Side-chain preferences of a nanobody directed at a PilZ domain

A lysine stood out among the hydrophobic residues of the site, its positive charge carried on the same strand as a pair of leucines. The target was a bacterial PilZ domain-containing protein, and the binder a 112-residue nanobody. Both the structures and the effects on binding described here came from a predictive model, and none was measured.

Target sequence: MADSVDSMEKRRHQRRKVKITALLKMGIYLSGRGYAKDISLSGMCLVAPNLFKFIKQSQINDYLGAHIRIMFPSHALTVTGTLVRIDSAKGEGALAITNTSNDDAWQNICSG

Starting nanobody sequence: EVQLVESGGGLVQAGGSLRLSCVASGILLDDFVSAWYRQPPGNERDWVATIFDSETYYADSVKGRFTVSRDNAKNTLYLQMNSLEPEDTATYYCWDTPNQIWGQGTLVTVSS

Here is the predicted structure of the unmutated complex.
């Protein structure tokens, strides 16, 4: 079994189901509380109805690509990334990760 | 250059109160997230309380007894601790994002 680039890339996108309380900020004044419902080395899906349900369908493209900052209090960990999908009906948003405050800690959380 | 300095710890009897302060220098406390953590003797560092914009969040063990606040004009984070219990004995640390730095800690000892 080879530890190929293809095998590493698959692990990078492999999603783990979780429920981790998350505090998030997007832009100057848009903030909310929710949780991550799944995570990977490269991304996560956030459930935050008090933030995402109030984004009108006509406004979604204005928020895609926005920088978003996530704090996980239970792990003293922050993650930043860009918003790549909003499902306003479900109150969910998907994030592509660009930086973490501790890559080793993030990797450990993602692997279980 | 960049420092968080905790103060206000000491010896107190069970049922007593203390107010901890954390003064930041070399950085401005962000209105994103500031938090208190504690490390009981011989144990791991535990989350205590977080302030996020105008909202506050608490660990179940301190909810209703502790209050976190922030004075941005004084660049200071506070933790008001009431109804102290021996289990609250710990070194208390403040933590700030985005700089992800810790203070040196202030020791709180609660005697029975």
């Amino acid at each position: 079994m080879a530890d190929s680039v293809d095998s590493m890339e698959k692990r990078r996108h492999q999603r783990r189901k979780v429920k981790i309380t998350a505090l998030l900020k997007m832009g100057i004044y848009l903030s909310g509380r929710g949780y991550a419902k799944d995570i990977s080395l490269s991304g996560m899906c956030l459930v935050a109805p008090n933030l995402f349900k109030f984004i009108k369908q006509s406004q979604i493209n204005d928020y895609l690509g926005a920088h978003i900052r996530i704090m996980f209090p239970s792990h003293a960990l922050t993650v930043t990334g860009t918003l790549v999908r909003i499902d306003s009906a479900k109150g969910e948003g998907a994030l592509a990760i660009t930086n973490t405050s501790n890559d080793d800690a993030w990797q450990n959380i993602c692997s279980g | 250059e960049v420092q968080l300095v905790e103060s206000g710890g000491g010896l107190v009897q069970a049922g007593g109160s203390l107010r901890l302060s954390c003064v930041a220098s070399g950085i401005l406390l962000d209105d994103f997230v500031s938090a208190w953590y504690r490390q009981p003797p011989g144990n791991e560092r535990d989350w205590v309380a977080t302030i996020f914009d105008s909202e506050t969040y608490y660990a179940d063990s301190v909810k209703g007894r502790f209050t976190v606040s922030r004075d941005n004009a004084k660049n200071t984070l506070y933790l008001q601790m009431n109804s102290l219990e021996p289990e609250d004995t710990a070194t208390y640390y403040c933590w700030d994002t985005p700089n992800q730095i810790w203070g040196q800690g202030t020791l709180v000892t609660v005697s029975s």

Residues were numbered sequentially, without an antibody scheme. At the start, the lysine, target Lys25, formed a salt bridge with binder Asp53 in CDR2, while the binder's framework lay against target Pro73 and Ala76. Each variant was compared with its parent, the best design up to that point.

The first variant combined D30E and V33M in CDR1, where Asp30 had no steady contact and Val33 rested on target Met71. It was predicted to bind worse and was discarded. The model could not place it confidently, so contacts offered no explanation, although the longer methionine may have fitted poorly against Met71.

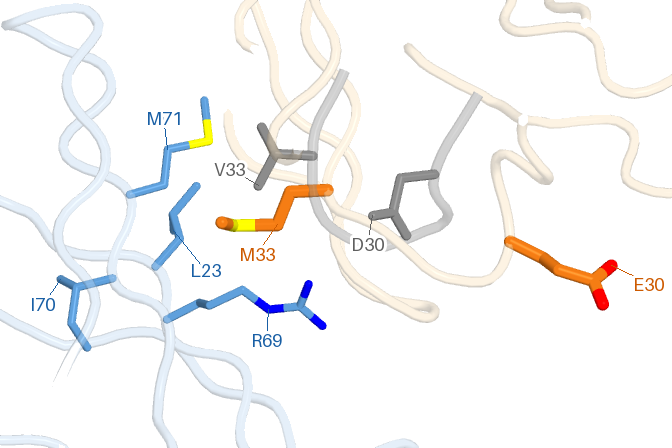
V33M and D30E near target Leu23, Arg69, Ile70 and Met71, with old side chains gray, new ones orange and target residues blue. Only one of the repeated predictions is pictured each time, with dashes for its possible hydrogen bonds; the text counts only contacts that most of the models share.

D31Y replaced a CDR1 aspartate that had no regular partner, and F52I a CDR2 phenylalanine lying on target Leu23, Leu24 and Lys25. The pair was predicted to be neutral, and the parent was retained. Ile52 kept only Lys25, while Tyr31 grazed target Arg69. A loss and a gain may have cancelled, or neither may have mattered much.

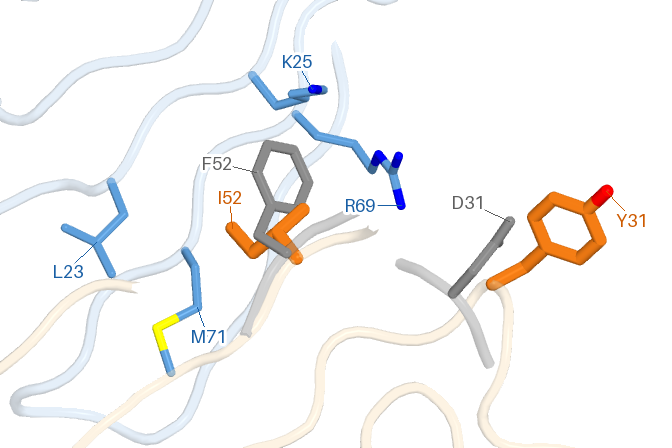
F52I and D31Y beside target Leu23, Lys25, Arg69 and Met71, with the old binder laid onto the new pose.

F52Y and Y57F together moved a hydroxyl between the binder's CDR2 rings, both of which had touched target Leu23. By the model, this variant was less likely to bind, and it was dropped. No reliable pose emerged. A hydroxyl at position 52 might have been awkward among the leucines, but its removal from position 57 could equally have been responsible.

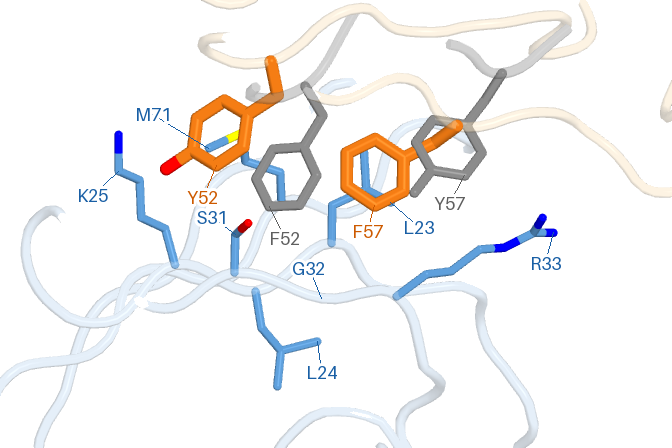
F52Y and Y57F near target Leu23, Leu24, Lys25, Ser31 and Arg33.

E55D shortened a CDR2 glutamate that made no lasting contact. Predicted affinity increased, and the variant became the parent. Asp55 formed a salt bridge with target Lys25. Since this was the only edit and the charge was unchanged, the benefit probably came from geometry, the shorter side chain holding its carboxylate where the lysine could reach it.

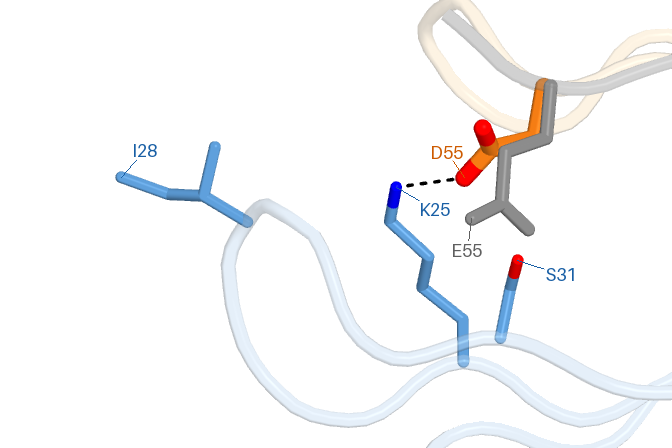
E55D beside target Lys25, Ile28 and Ser31, with the old binder laid onto the new pose.

F52W was then paired with T97D in CDR3. In the parent, Phe52 touched target Leu23, Lys25 and Arg69, and Thr97 lay against Thr78. The variant was predicted to bind more tightly, and both edits were carried forward. Trp52 extended the phenylalanine's contacts to Leu24, Ile70 and Met71, spanning neighbouring strands, and Asp97 added a hydrogen bond to Thr78. Either gain could have outweighed the loss of a hydrogen bond from binder Gln100 to the backbone of target Ser101.

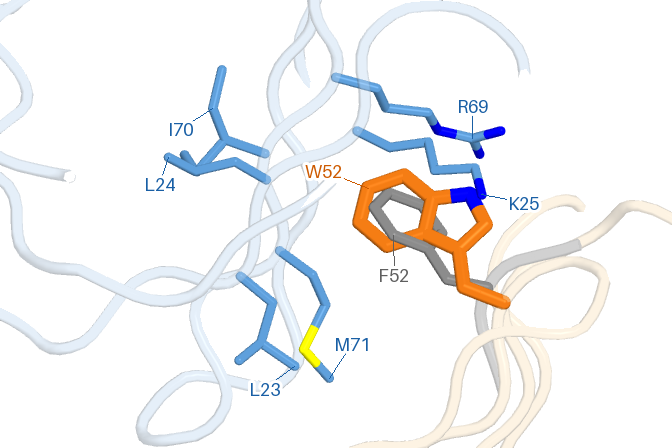
F52W among target Leu23, Leu24, Lys25, Arg69, Ile70 and Met71.

Y58K altered a CDR2 residue whose backbone hydrogen-bonded to target Arg33, while D97L removed the aspartate bonded to Thr78. These edits were predicted to be deleterious and were not kept. Lys58 preserved the backbone bond, Leu97 rested on Thr78 and Ser101, and binder Gln100 recovered its bond to Ser101. The likely costs were the hydrogen bond that leucine could not make to Thr78 and a new positive charge near Arg33.

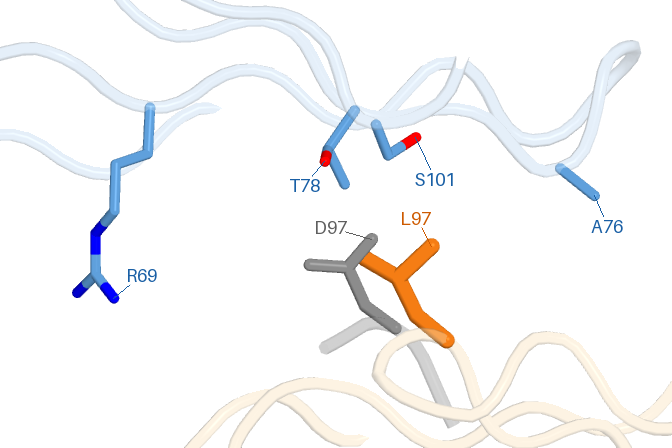
D97L near target Arg69, Ala76, Thr78 and Ser101.

Another variant joined D53K to Y58F. Binder Asp53 had lain against target Lys25 in a salt bridge, and Tyr58 had bound Arg33 through its backbone. Predicted affinity fell sharply, leaving the parent in place. The model found no convincing pose. The charge reversal was the more plausible cause, because it would set one lysine against another, whereas phenylalanine left the backbone chemistry intact.

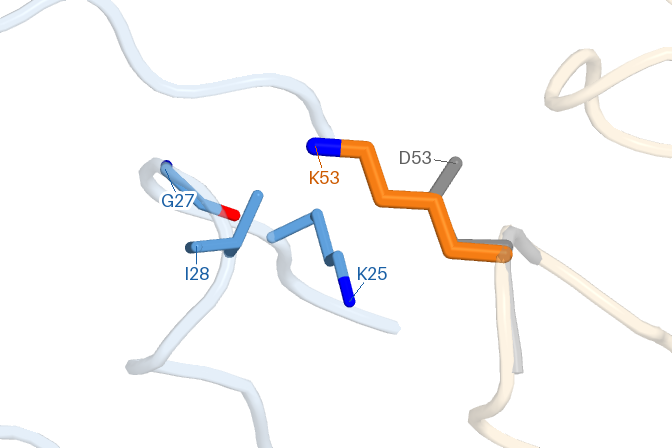
D53K near target Lys25, Gly27 and Ile28, with the variant laid onto the parent's pose.

D53K was also combined with D55T, so that both binder aspartates paired with target Lys25 were replaced; Asp55 had additionally hydrogen-bonded to Ser31. This variant was predicted to bind far more weakly and was set aside. Again it could not be positioned with confidence. The shared edit suggested that Lys25 needed an acidic partner, although D53K was never tested alone.

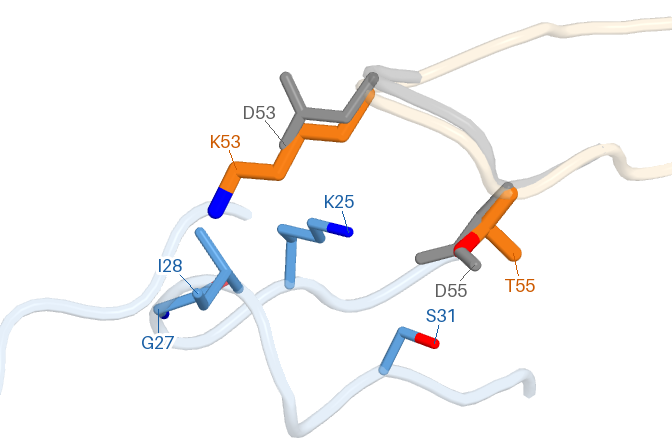
D53K and D55T near target Lys25, Gly27, Ile28 and Ser31, with the variant laid onto the parent's pose.

V33I and Y57W enlarged binder Val33, which now only brushed target Met71, and Tyr57, which sat on Leu23. The model judged the variant more likely to bind, and it replaced the parent. Ile33 settled against Met71, Trp57 covered Ser31 and Arg33 as well as Leu23, and binder Asp55 closed in on Lys25. Both new side chains plausibly filled spare room, the indole offering a broad face to the arginine.

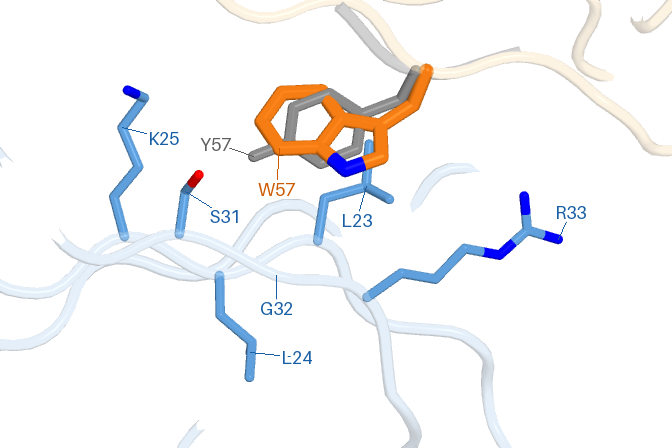
Y57W beside target Leu23, Lys25, Ser31, Gly32 and Arg33.

D30S and F32N changed CDR1 residues then lacking steady contacts, and Y58F accompanied them at the position bonded to target Arg33 through its backbone. The combination was predicted to bind better and was adopted. The edited residues gained no contacts, so these did not explain the result. Elsewhere, binder Ile33 reached target Arg69 and Asp97 formed a salt bridge with it, while Trp52 lost Met71, hinting at an indirect adjustment. Y58F was evidently tolerable here, which strengthened the earlier case against D53K.

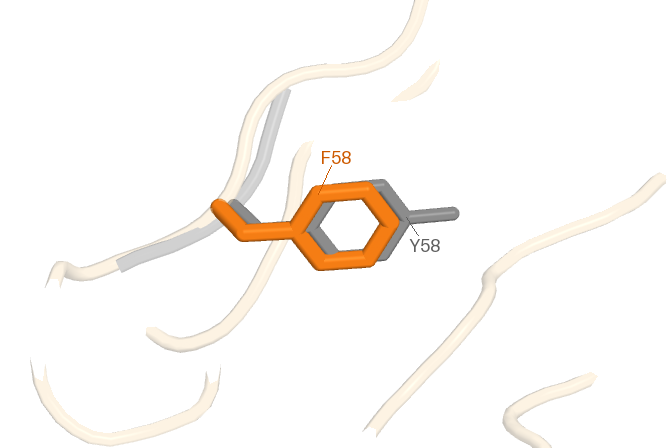
Y58F, with no target residue close enough to be drawn.

W52D and W57L replaced the binder's CDR2 tryptophans. Trp52 had covered target Leu23, Leu24, Lys25, Arg69 and Ile70, and Trp57 had covered Leu23, Ser31 and Arg33. Binding was predicted to be much worse, and the variant was rejected. Asp52 formed a salt bridge with Lys25 and Leu57 kept Leu23 and Arg33, but the pose shifted, pulling binder Thr50 off Leu23 and Tyr37 out of its packing against Pro73. An extra salt bridge apparently could not replace broad aromatic coverage.

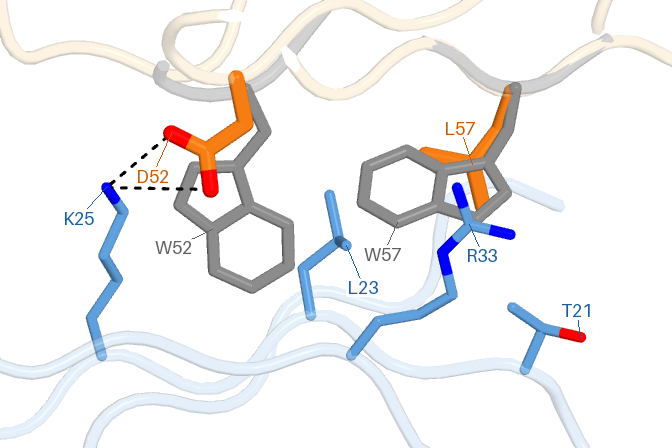
W52D and W57L near target Thr21, Leu23, Lys25 and Arg33, with the old binder laid onto the new pose.

I33L moved the branch of a binder side chain touching target Arg69 and Met71, and T50G removed one that lay on Leu23. The pair was predicted to be strongly deleterious, so the parent stood. Leu33 retained only Met71 and Gly50 had no stable contact; binder Trp52, Asp53 and Gln100 also lost some packing. Glycine may have left a gap and loosened CDR2, though the leucine's share could not be separated.

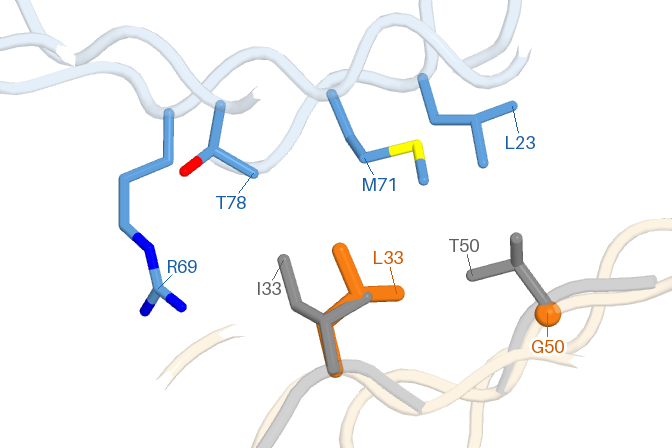
I33L and T50G near target Leu23, Arg69, Met71 and Thr78.

N32S changed a CDR1 residue without a steady partner, and D97E lengthened the acid bound to target Arg69 and Thr78. Predicted affinity rose, and this variant became the parent. Glu97 kept the salt bridge and hydrogen bond, Ser32 lightly touched Arg69, and binder Trp52 regained Met71, while Ile33 lost Arg69 and Gln100 eased away from Ser101. Glutamate may have reached its partners more comfortably, but such mixed changes gave no clear explanation.

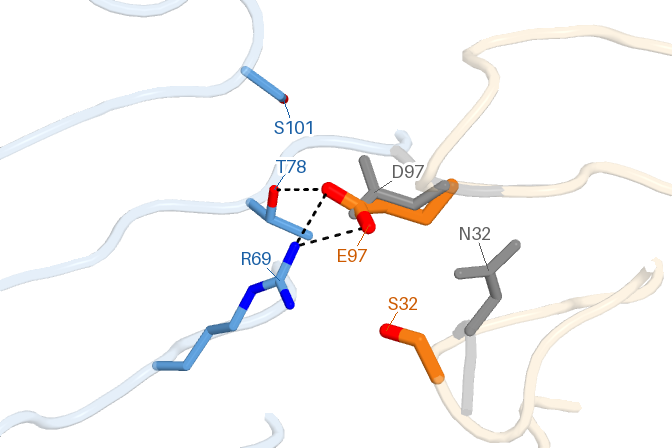
D97E and N32S beside target Arg69, Thr78 and Ser101.

D31G was tested with Q100R, the binder's Asp31 having no consistent contact and its Gln100, in CDR3, only skimming target Ser101. The variant was predicted to bind more weakly and was not pursued. Arg100 nevertheless lay against Ser101 and hydrogen-bonded to its backbone, so the contacts did not account for the decline. A more flexible CDR1, or a more positive binder facing a basic site, might have been responsible.

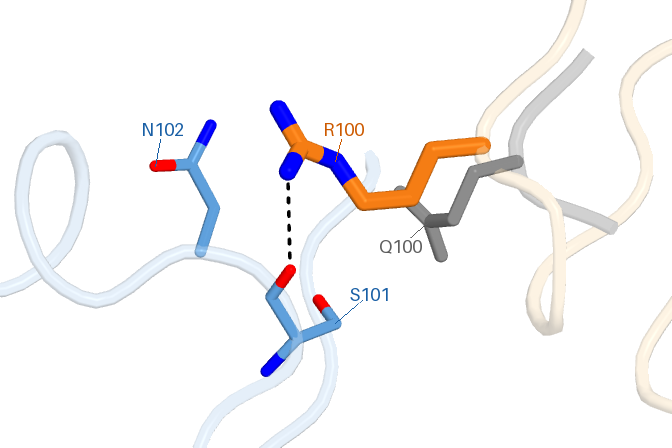
Q100R beside target Ser101 and Asn102.

F58D placed an acid at the position whose backbone bound target Arg33, and W95F shrank a CDR3 ring resting on Met71 and Ala76. By the model, the variant was far less likely to bind, and the parent was kept. Asp58 maintained the backbone bond without forming a salt bridge, while Phe95 held only Ala76. Binder Glu97 came to touch Met71, but Ile33 lost it and Trp52 lost both it and Ile70, suggesting that Trp95 had supported a wider hydrophobic cluster.

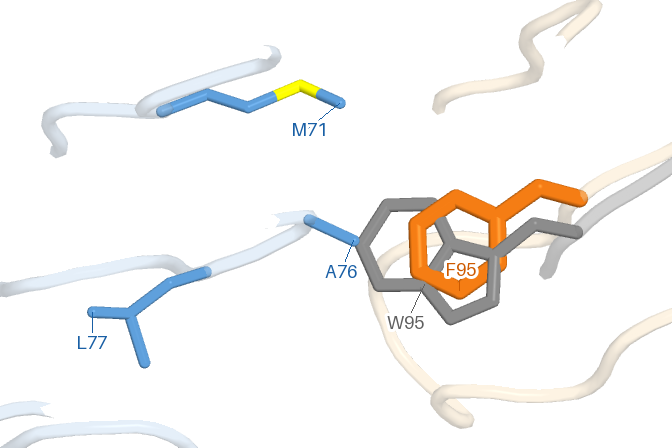
W95F near target Met71, Ala76 and Leu77.

D55H and W95Y replaced the binder aspartate bound to target Lys25 and Ser31 and the tryptophan on Met71 and Ala76. Predicted affinity decreased greatly, and neither edit was retained. His55 kept Ser31 but gave up the salt bridge. Tyr95 hydrogen-bonded to the backbone of Ala76, and binder Glu97 gained bonds to Ser101 and the Thr78 backbone, yet Ile33 and Trp52 lost the same packing as with Phe95. That recurrence implicated the smaller ring, and the missing salt bridge probably added to the cost.

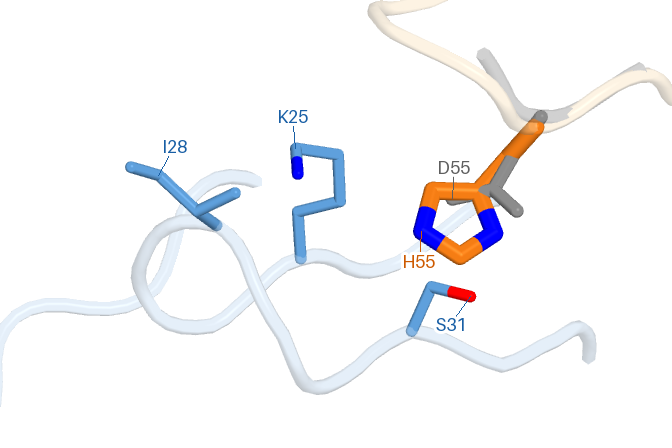
D55H beside target Lys25, Ile28 and Ser31.

The best design overall was therefore the variant that introduced N32S and D97E. It differed from the start by D30S, F32S, V33I, F52W, E55D, Y57W, Y58F and T97E, had a confidently modelled interface, and was predicted to bind far better.

Final nanobody sequence: EVQLVESGGGLVQAGGSLRLSCVASGILLSDSISAWYRQPPGNERDWVATIWDSDTWFADSVKGRFTVSRDNAKNTLYLQMNSLEPEDTATYYCWDEPNQIWGQGTLVTVSS

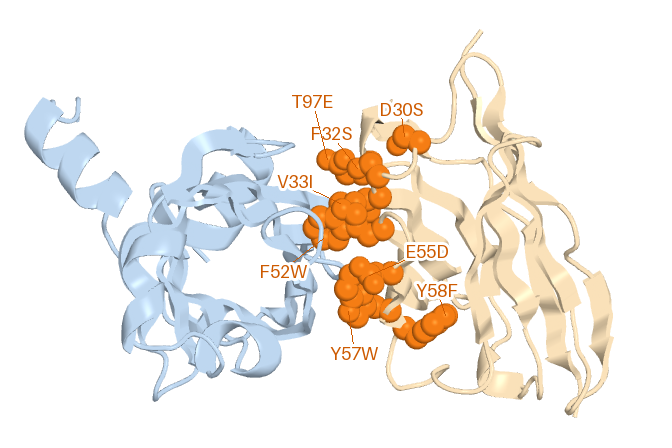
The final complex, with the target pale blue, the binder pale orange and side chains differing from the start shown as orange spheres.

Taken together, the predictions favored broad hydrophobic coverage of the target's strands, bordered by well-placed acids. On the binder, that meant tryptophan at 52 across target Leu23 and Met71, at 57 over Leu23 and Arg33, and at 95 on Met71 and Ala76, supported by isoleucine at 33 and threonine at 50. Aspartates at 53 and 55 suited target Lys25, and an acid at 97, glutamate in the best design, suited Arg69 and Thr78. In the unedited framework, Tyr37, Trp47 and Trp102 covered target Pro73 and Ala76, and Asp60 paired with Arg33. Only E55D was tested alone, so the other preferences remained inferences from combined edits. The predictions argued against positive charge facing Lys25, a charged residue at 58, glycine at 50, and giving up the tryptophans' packing for additional polar contacts.